The target is a DUF1048 domain-containing protein from Bacillota.

Target sequence: MFKWYKKYREEKRDYKLYKKRIAALPEDYKTAMKAIETYLWNFAKGAGMFEILKNVLEMFENAAADNLELKAVIGDDLAEFADNLLNEYPEETWMDKQRTKLRDSIK

Starting antibody Fv, numbered sequentially along each of VH and VL: VH: QVQLQESGPGLVAPSQSLSITCTVSGFLLMGYPVNWVRQPPGKGLEWLGMIGIFGKLSYNSALKSRLSISKDNSKSQVFLKMNSLHTDDTARYYCARMNSRRMAYWGQGTTVTVSS VL: DIVLTQSPASLSASVGETVTITCRASGNINSYLAWYQQKQGKSPQLLVYYASRLADGVPSRFSGSGSGTQYSLKINSLQPDDFGSYYCQHSFSRPYTFGGGTKLEIK

All structures and binding effects here are computed rather than measured, and experiments might show otherwise.

The first candidate carries R to L at position 53 of VL. Judged against the starting design, which serves as the template until a candidate outranks it, the mutation confers diminished predicted binding. The arginine, in CDR-L2, has no stable contact with the target, and the mutant cannot be placed reliably, so the contacts do not explain the loss.

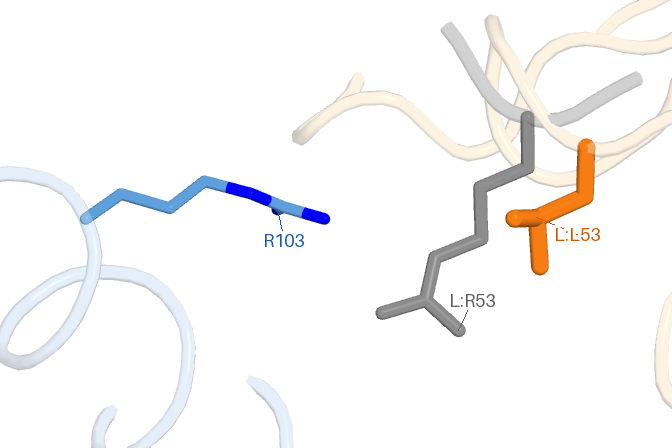
R to L at VL position 53 is shown with target R103, with the old side chain in gray, the new one in orange and the target residue in blue. Here and below, any dashes link polar atoms that lie close in one sampled model; the text goes by what most predictions agree on, which may be fewer bonds.

As a result of N to R at position 30 of VL, predicted affinity is neither appreciably gained nor lost. The CDR-L1 asparagine only grazes target D96, whereas the longer, positive arginine lies against it and forms a salt bridge. The cost of desolvating the charges may offset their attraction. The template is unchanged.

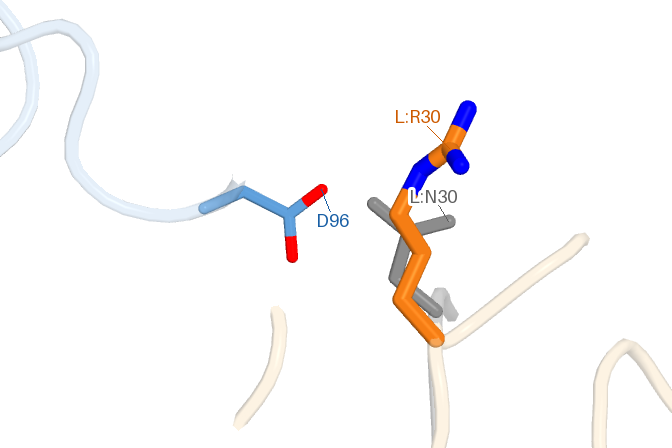
N to R at VL position 30 is shown with target D96.

The model indicates that L to K at position 28 and R to K at position 102, both in VH, together weaken the interface. In the template, VH L28 rests on target A72 and V73, and VH R102 pairs with target E80. The candidate has no dependable pose and is set aside. Lysine plausibly suits the nonpolar patch poorly, although either mutation could be responsible.

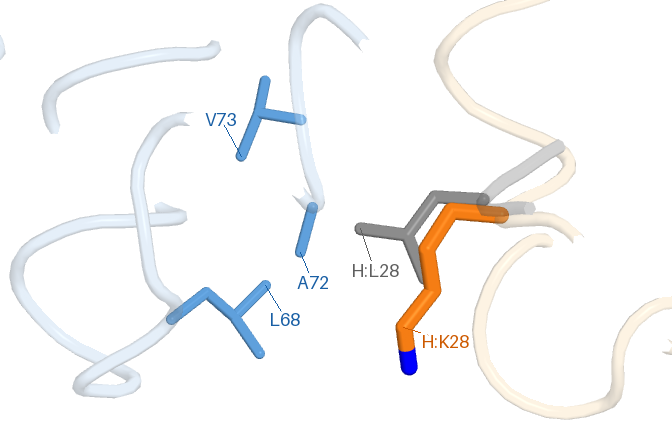
L to K at VH position 28 is shown with target L68, A72 and V73.

The candidate with P to Q at position 33 of VH is annotated as affinity-enhancing in the prediction. The CDR-H1 proline lies against target N84, while the glutamine merely brushes target E88. Nearby, VH S100 gains a hydrogen bond to target N84, VH I53 shifts its packing from target F81 to E88, and VH F54 and K56 lose backbone hydrogen bonds to target E88. The benefit may therefore come from a resettling of the loops. This candidate becomes the template.

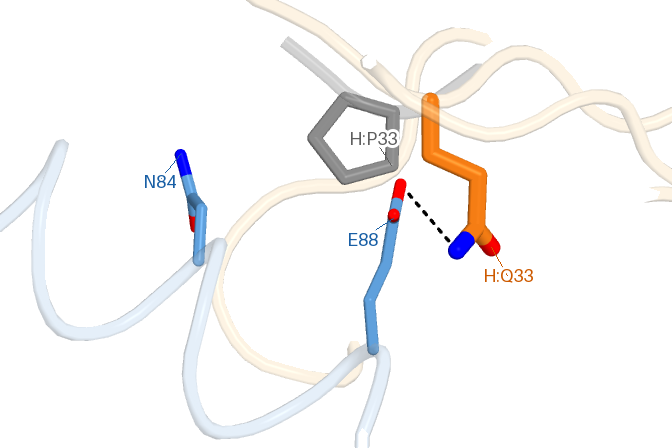
P to Q at VH position 33 is shown with target N84 and E88.

The mutant combining I to V at position 53 and N to Y at position 99 of VH is classified by the model as affinity-enhancing. In CDR-H2, valine gives up target N84 but keeps its contacts with target L85 and E88. In CDR-H3, the asparagine hydrogen-bonds to target E80, whereas tyrosine lies across target E80 and N84 and bonds to the backbone of E80 and F81. VL R94 also gains a salt bridge to target E91. The smaller valine may leave room for the ring, and both mutations are carried forward.

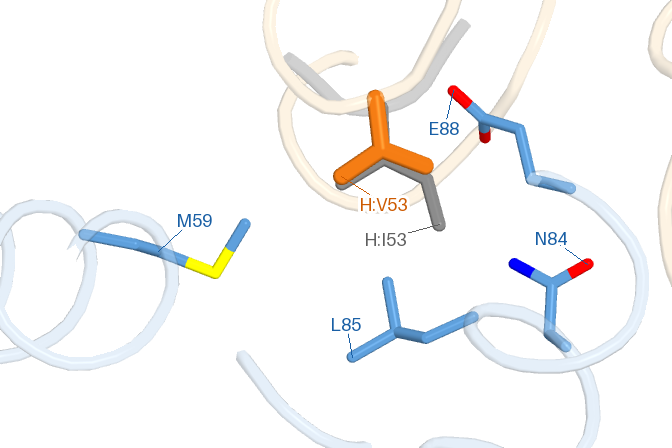
I to V at VH position 53 is shown with target M59, N84, L85 and E88.

Judged against this template, V to L at position 53 with Y to N at position 99 of VH confers greatly diminished predicted binding. Leucine packs against target M59 and F81 instead of L85 and E88, and the restored asparagine offers only a hydrogen bond to target E80. Loss of the ring's packing is a likely cause, though the leucine's different shape may contribute. Neither mutation is kept.

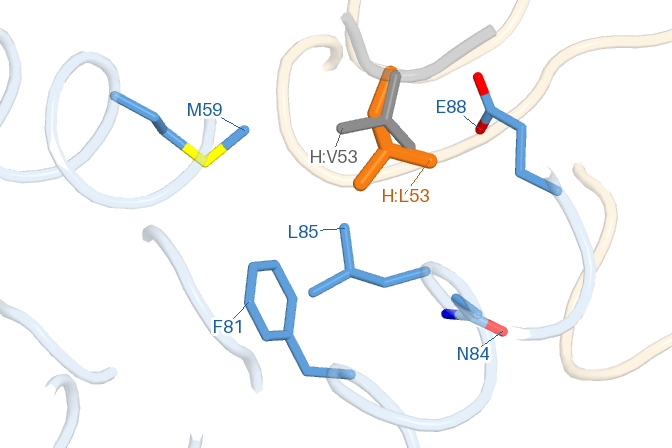
V to L at VH position 53 is shown with target M59, F81, N84, L85 and E88.

As a result of M to F at position 30 and G to A at position 31 of VH, predicted affinity is gained. Where methionine meets only target M59, phenylalanine spans target M59, L68 and V73, a hydrophobic surface suited to a broad ring. Alanine adds faint contact with target M59 and V73 to the glycine's slight touch on N84. Elsewhere, VL N30 gains a hydrogen bond to target R103, and VL R94 loses its salt bridge. Fuller nonpolar coverage by CDR-H1 probably explains the gain, and the pair enters the template.

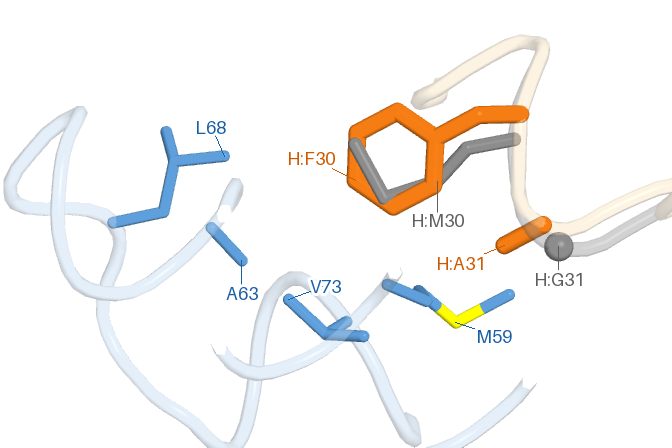
M to F at VH position 30 and G to A at VH position 31 are shown with target M59, A63, L68 and V73.

According to the model, F to L at position 54 with S to G at position 100 of VH weakens the interface severely. VH F54 covers target N55, V56, M59, L85 and Y89, and the smaller leucine no longer reaches M59 or Y89. Glycine preserves the serine's backbone hydrogen bond to target N84 but may loosen CDR-H3. Reduced packing and added flexibility could both matter, and the template stands.

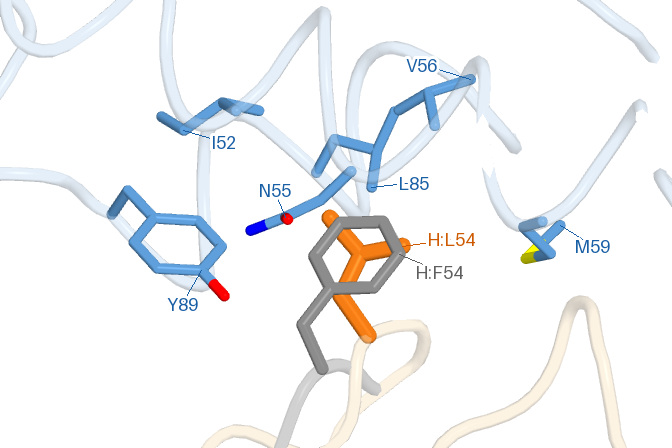
F to L at VH position 54 is shown with target I52, N55, V56, M59, L85 and Y89.

The candidate with G to T at position 52 of VH and Y to L at position 50 of VL is predicted to be affinity-lowering. Threonine turns the glycine's marginal contact with target E88 into packing and a hydrogen bond, and VH Q33 and F54 gain hydrogen bonds too. Leucine loses the tyrosine's light touch on target N87. The contacts do not account for the decline, a reminder that extra hydrogen bonds need not improve a design. The pair is dropped.

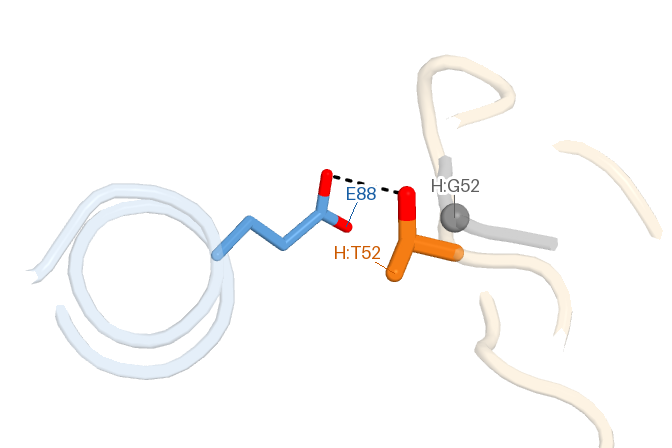
G to T at VH position 52 is shown with target E88.

For Y to I at position 99 of VH with Y to Q at position 32 of VL, the computed classification is strongly affinity-reducing. In the template, VH Y99 engages target E80, F81 and N84, while VL Y32 packs against and hydrogen-bonds to target D96. No reliable pose emerges for the candidate, but neither replacement combines a flat ring with a hydroxyl, which may explain the loss. Both tyrosines stay.

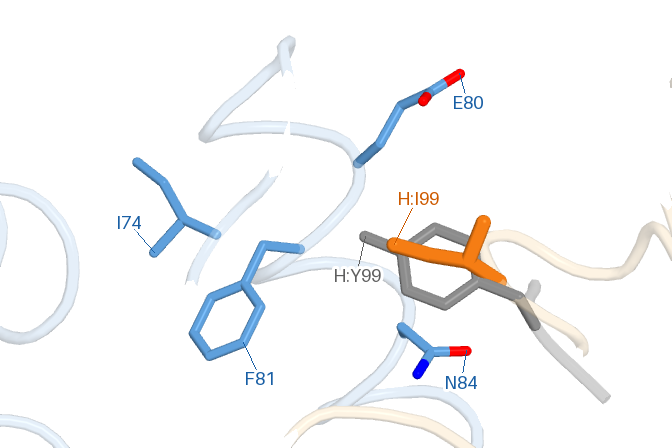
Y to I at VH position 99 is shown with target I74, E80, F81 and N84.

Relative to the template, A to N at position 31 with Y to N at position 99 of VH confers much poorer predicted binding. The first mutation puts a polar amide where alanine skims target M59, V73 and N84, and the second removes the ring from target E80 and N84. The new contacts are uncertain, and the candidate is discarded. Its result again suggests that VH Y99 matters, although that residue is not tested alone.

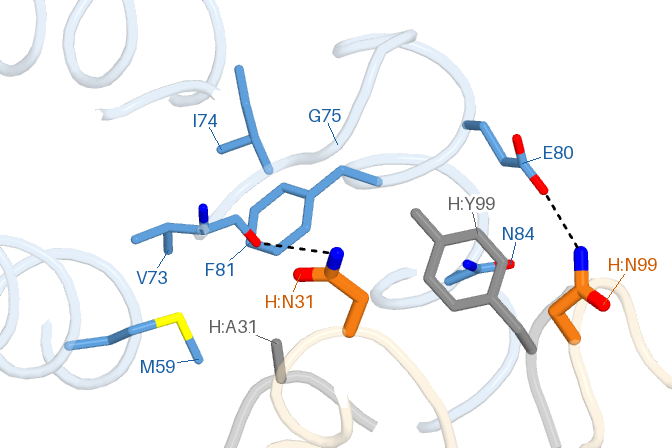
A to N at VH position 31 and Y to N at VH position 99 are shown with target M59, V73, I74, G75, E80, F81 and N84.

As a result of Y to Q at position 50 and R to N at position 94 of VL, modelled affinity rises. The tyrosine scarcely reaches target N87, while the CDR-L3 arginine lies against target E88 and bonds to its backbone. Neither replacement makes a persistent contact, so the contacts leave the gain unexplained. Both mutations join the template.

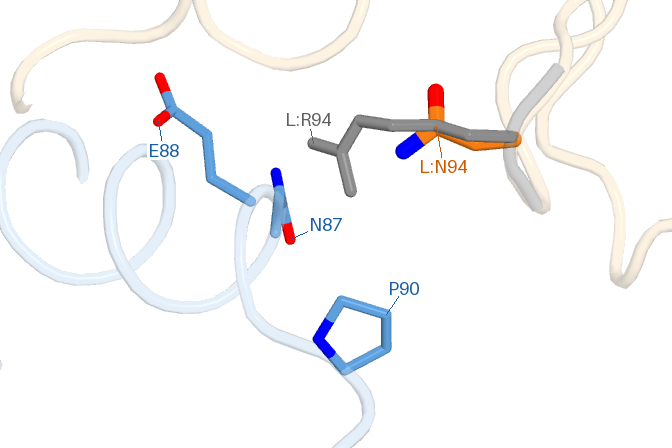
R to N at VL position 94 is shown with target N87, E88 and P90.

The model indicates that G to D at position 52 of VH greatly weakens the interface. The glycine sits just within reach of target E88, and the mutant cannot be positioned with confidence. Aspartate would plausibly crowd this spot and repel the glutamate, and crowding would also fit the earlier threonine candidate. Glycine is retained.

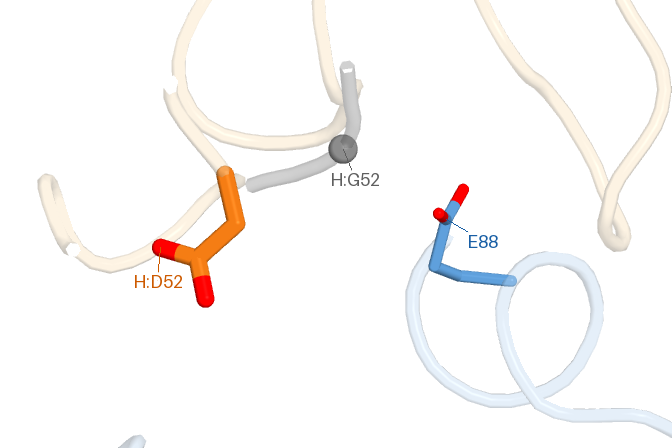
G to D at VH position 52 is shown with target E88.

The candidate with V to N at position 53 of VH is annotated by the model as strongly affinity-lowering. Asparagine keeps the backbone hydrogen bond to target E88 but loses the valine's packing against target L85 and E88, and VH F30 parts from target L68. This isolated mutation suggests that the position needs nonpolar packing as well as its backbone bond. Valine remains.

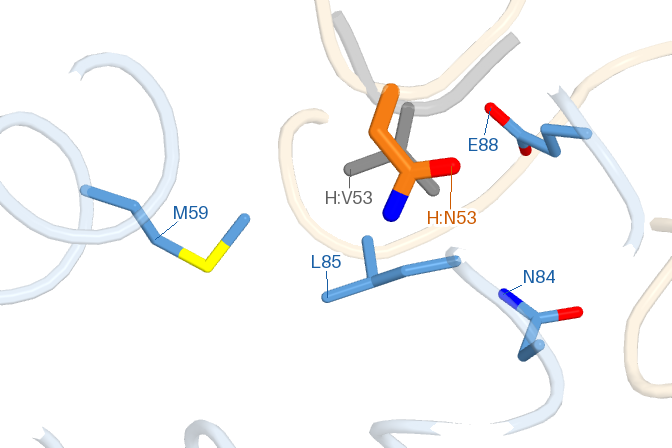
V to N at VH position 53 is shown with target M59, N84, L85 and E88.

The mutant with L to F at position 28 and F to V at position 54 of VH is classified as affinity-reducing in the prediction. The leucine touches target L68, A72 and V73, whereas its replacement holds only A72. At VH position 54, valine loses target Y89 but keeps the other contacts. The salt bridge from VH R102 to target E80 and the bond from VH Y99 to target F81 also disappear, despite some new contacts from VH F30 and A31. Shape appears to matter alongside hydrophobicity, and the template is kept.

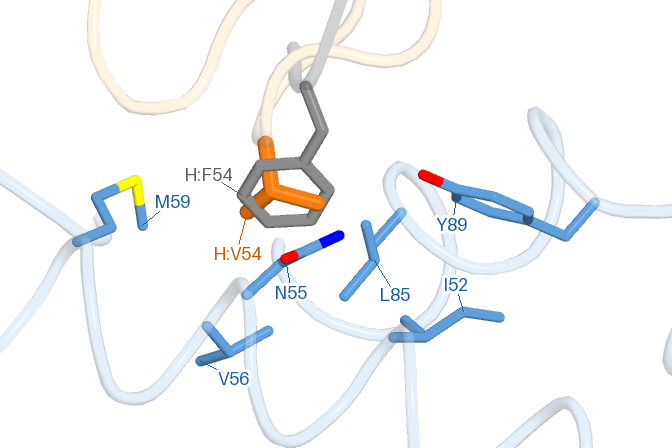
F to V at VH position 54 is shown with target I52, N55, V56, M59, L85 and Y89.

Judged against the template, F to R at position 54 with S to T at position 100 of VH confers sharply diminished predicted binding. Arginine brings charge to the largely nonpolar surface around target V56, M59 and L85. Threonine adds a branch where serine hydrogen-bonds to target E80 and N84. Either could disturb the fit, but there is no trustworthy pose to show how, and neither is adopted.

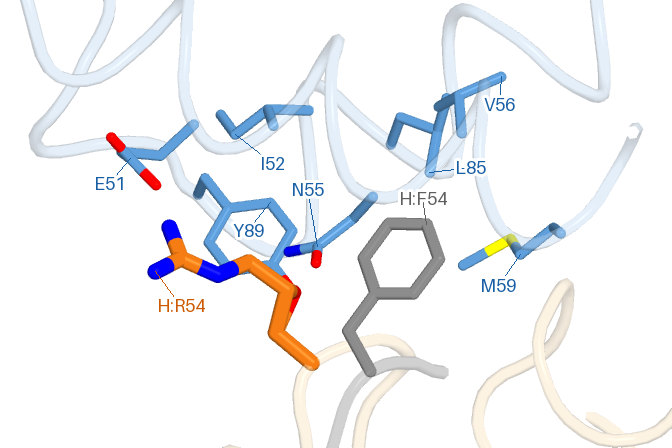
F to R at VH position 54 is shown with target E51, I52, N55, V56, M59, L85 and Y89.

The best design overall thus carries the new residues F30, A31, Q33, V53 and Y99 in VH, and Q50 and N94 in VL. It is predicted to bind far better than the starting design, and its interface is modelled with confidence.

Final sequence: VH: QVQLQESGPGLVAPSQSLSITCTVSGFLLFAYQVNWVRQPPGKGLEWLGMIGVFGKLSYNSALKSRLSISKDNSKSQVFLKMNSLHTDDTARYYCARMYSRRMAYWGQGTTVTVSS VL: DIVLTQSPASLSASVGETVTITCRASGNINSYLAWYQQKQGKSPQLLVYQASRLADGVPSRFSGSGSGTQYSLKINSLQPDDFGSYYCQHSFSNPYTFGGGTKLEIK

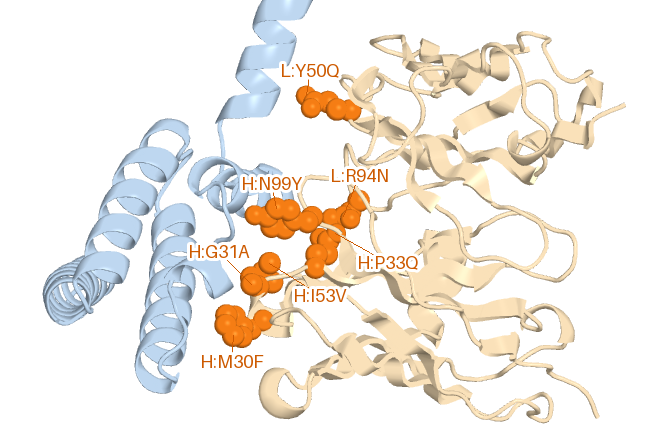
The whole final complex is shown with the target in pale blue, the binder in pale orange and the side chains that differ from the start as orange spheres.

Against this target, the predictions favor a hydrophobic contact surface built from VH. Leucine at position 28 and phenylalanine at 30, with alanine beside it at 31, cover target M59, L68, A72 and V73. A compact nonpolar side chain at VH position 53 and an aromatic ring at 54 cover the area around target V56, L85 and Y89. Glutamine is preferred to proline at VH position 33, apparently for indirect reasons.

Along the polar part of the site, they favor tyrosine at VH position 99, where it can both pack and bond to the target backbone. Around it, VH S100 and R101 hydrogen-bond to target E80, N84 and N87, and the positive VH K56 and R102 pair with target E91 and E80, respectively. VL N30 and Y32 add hydrogen bonds to target R103 and R99, while neutral amides are favored as a pair at VL positions 50 and 94.

The predictions argue most directly against an acid at VH position 52, a polar amide at VH position 53 and leucine at VL position 53. Paired mutations further suggest avoiding charge on the hydrophobic surface and keeping the rings at VH positions 54 and 99.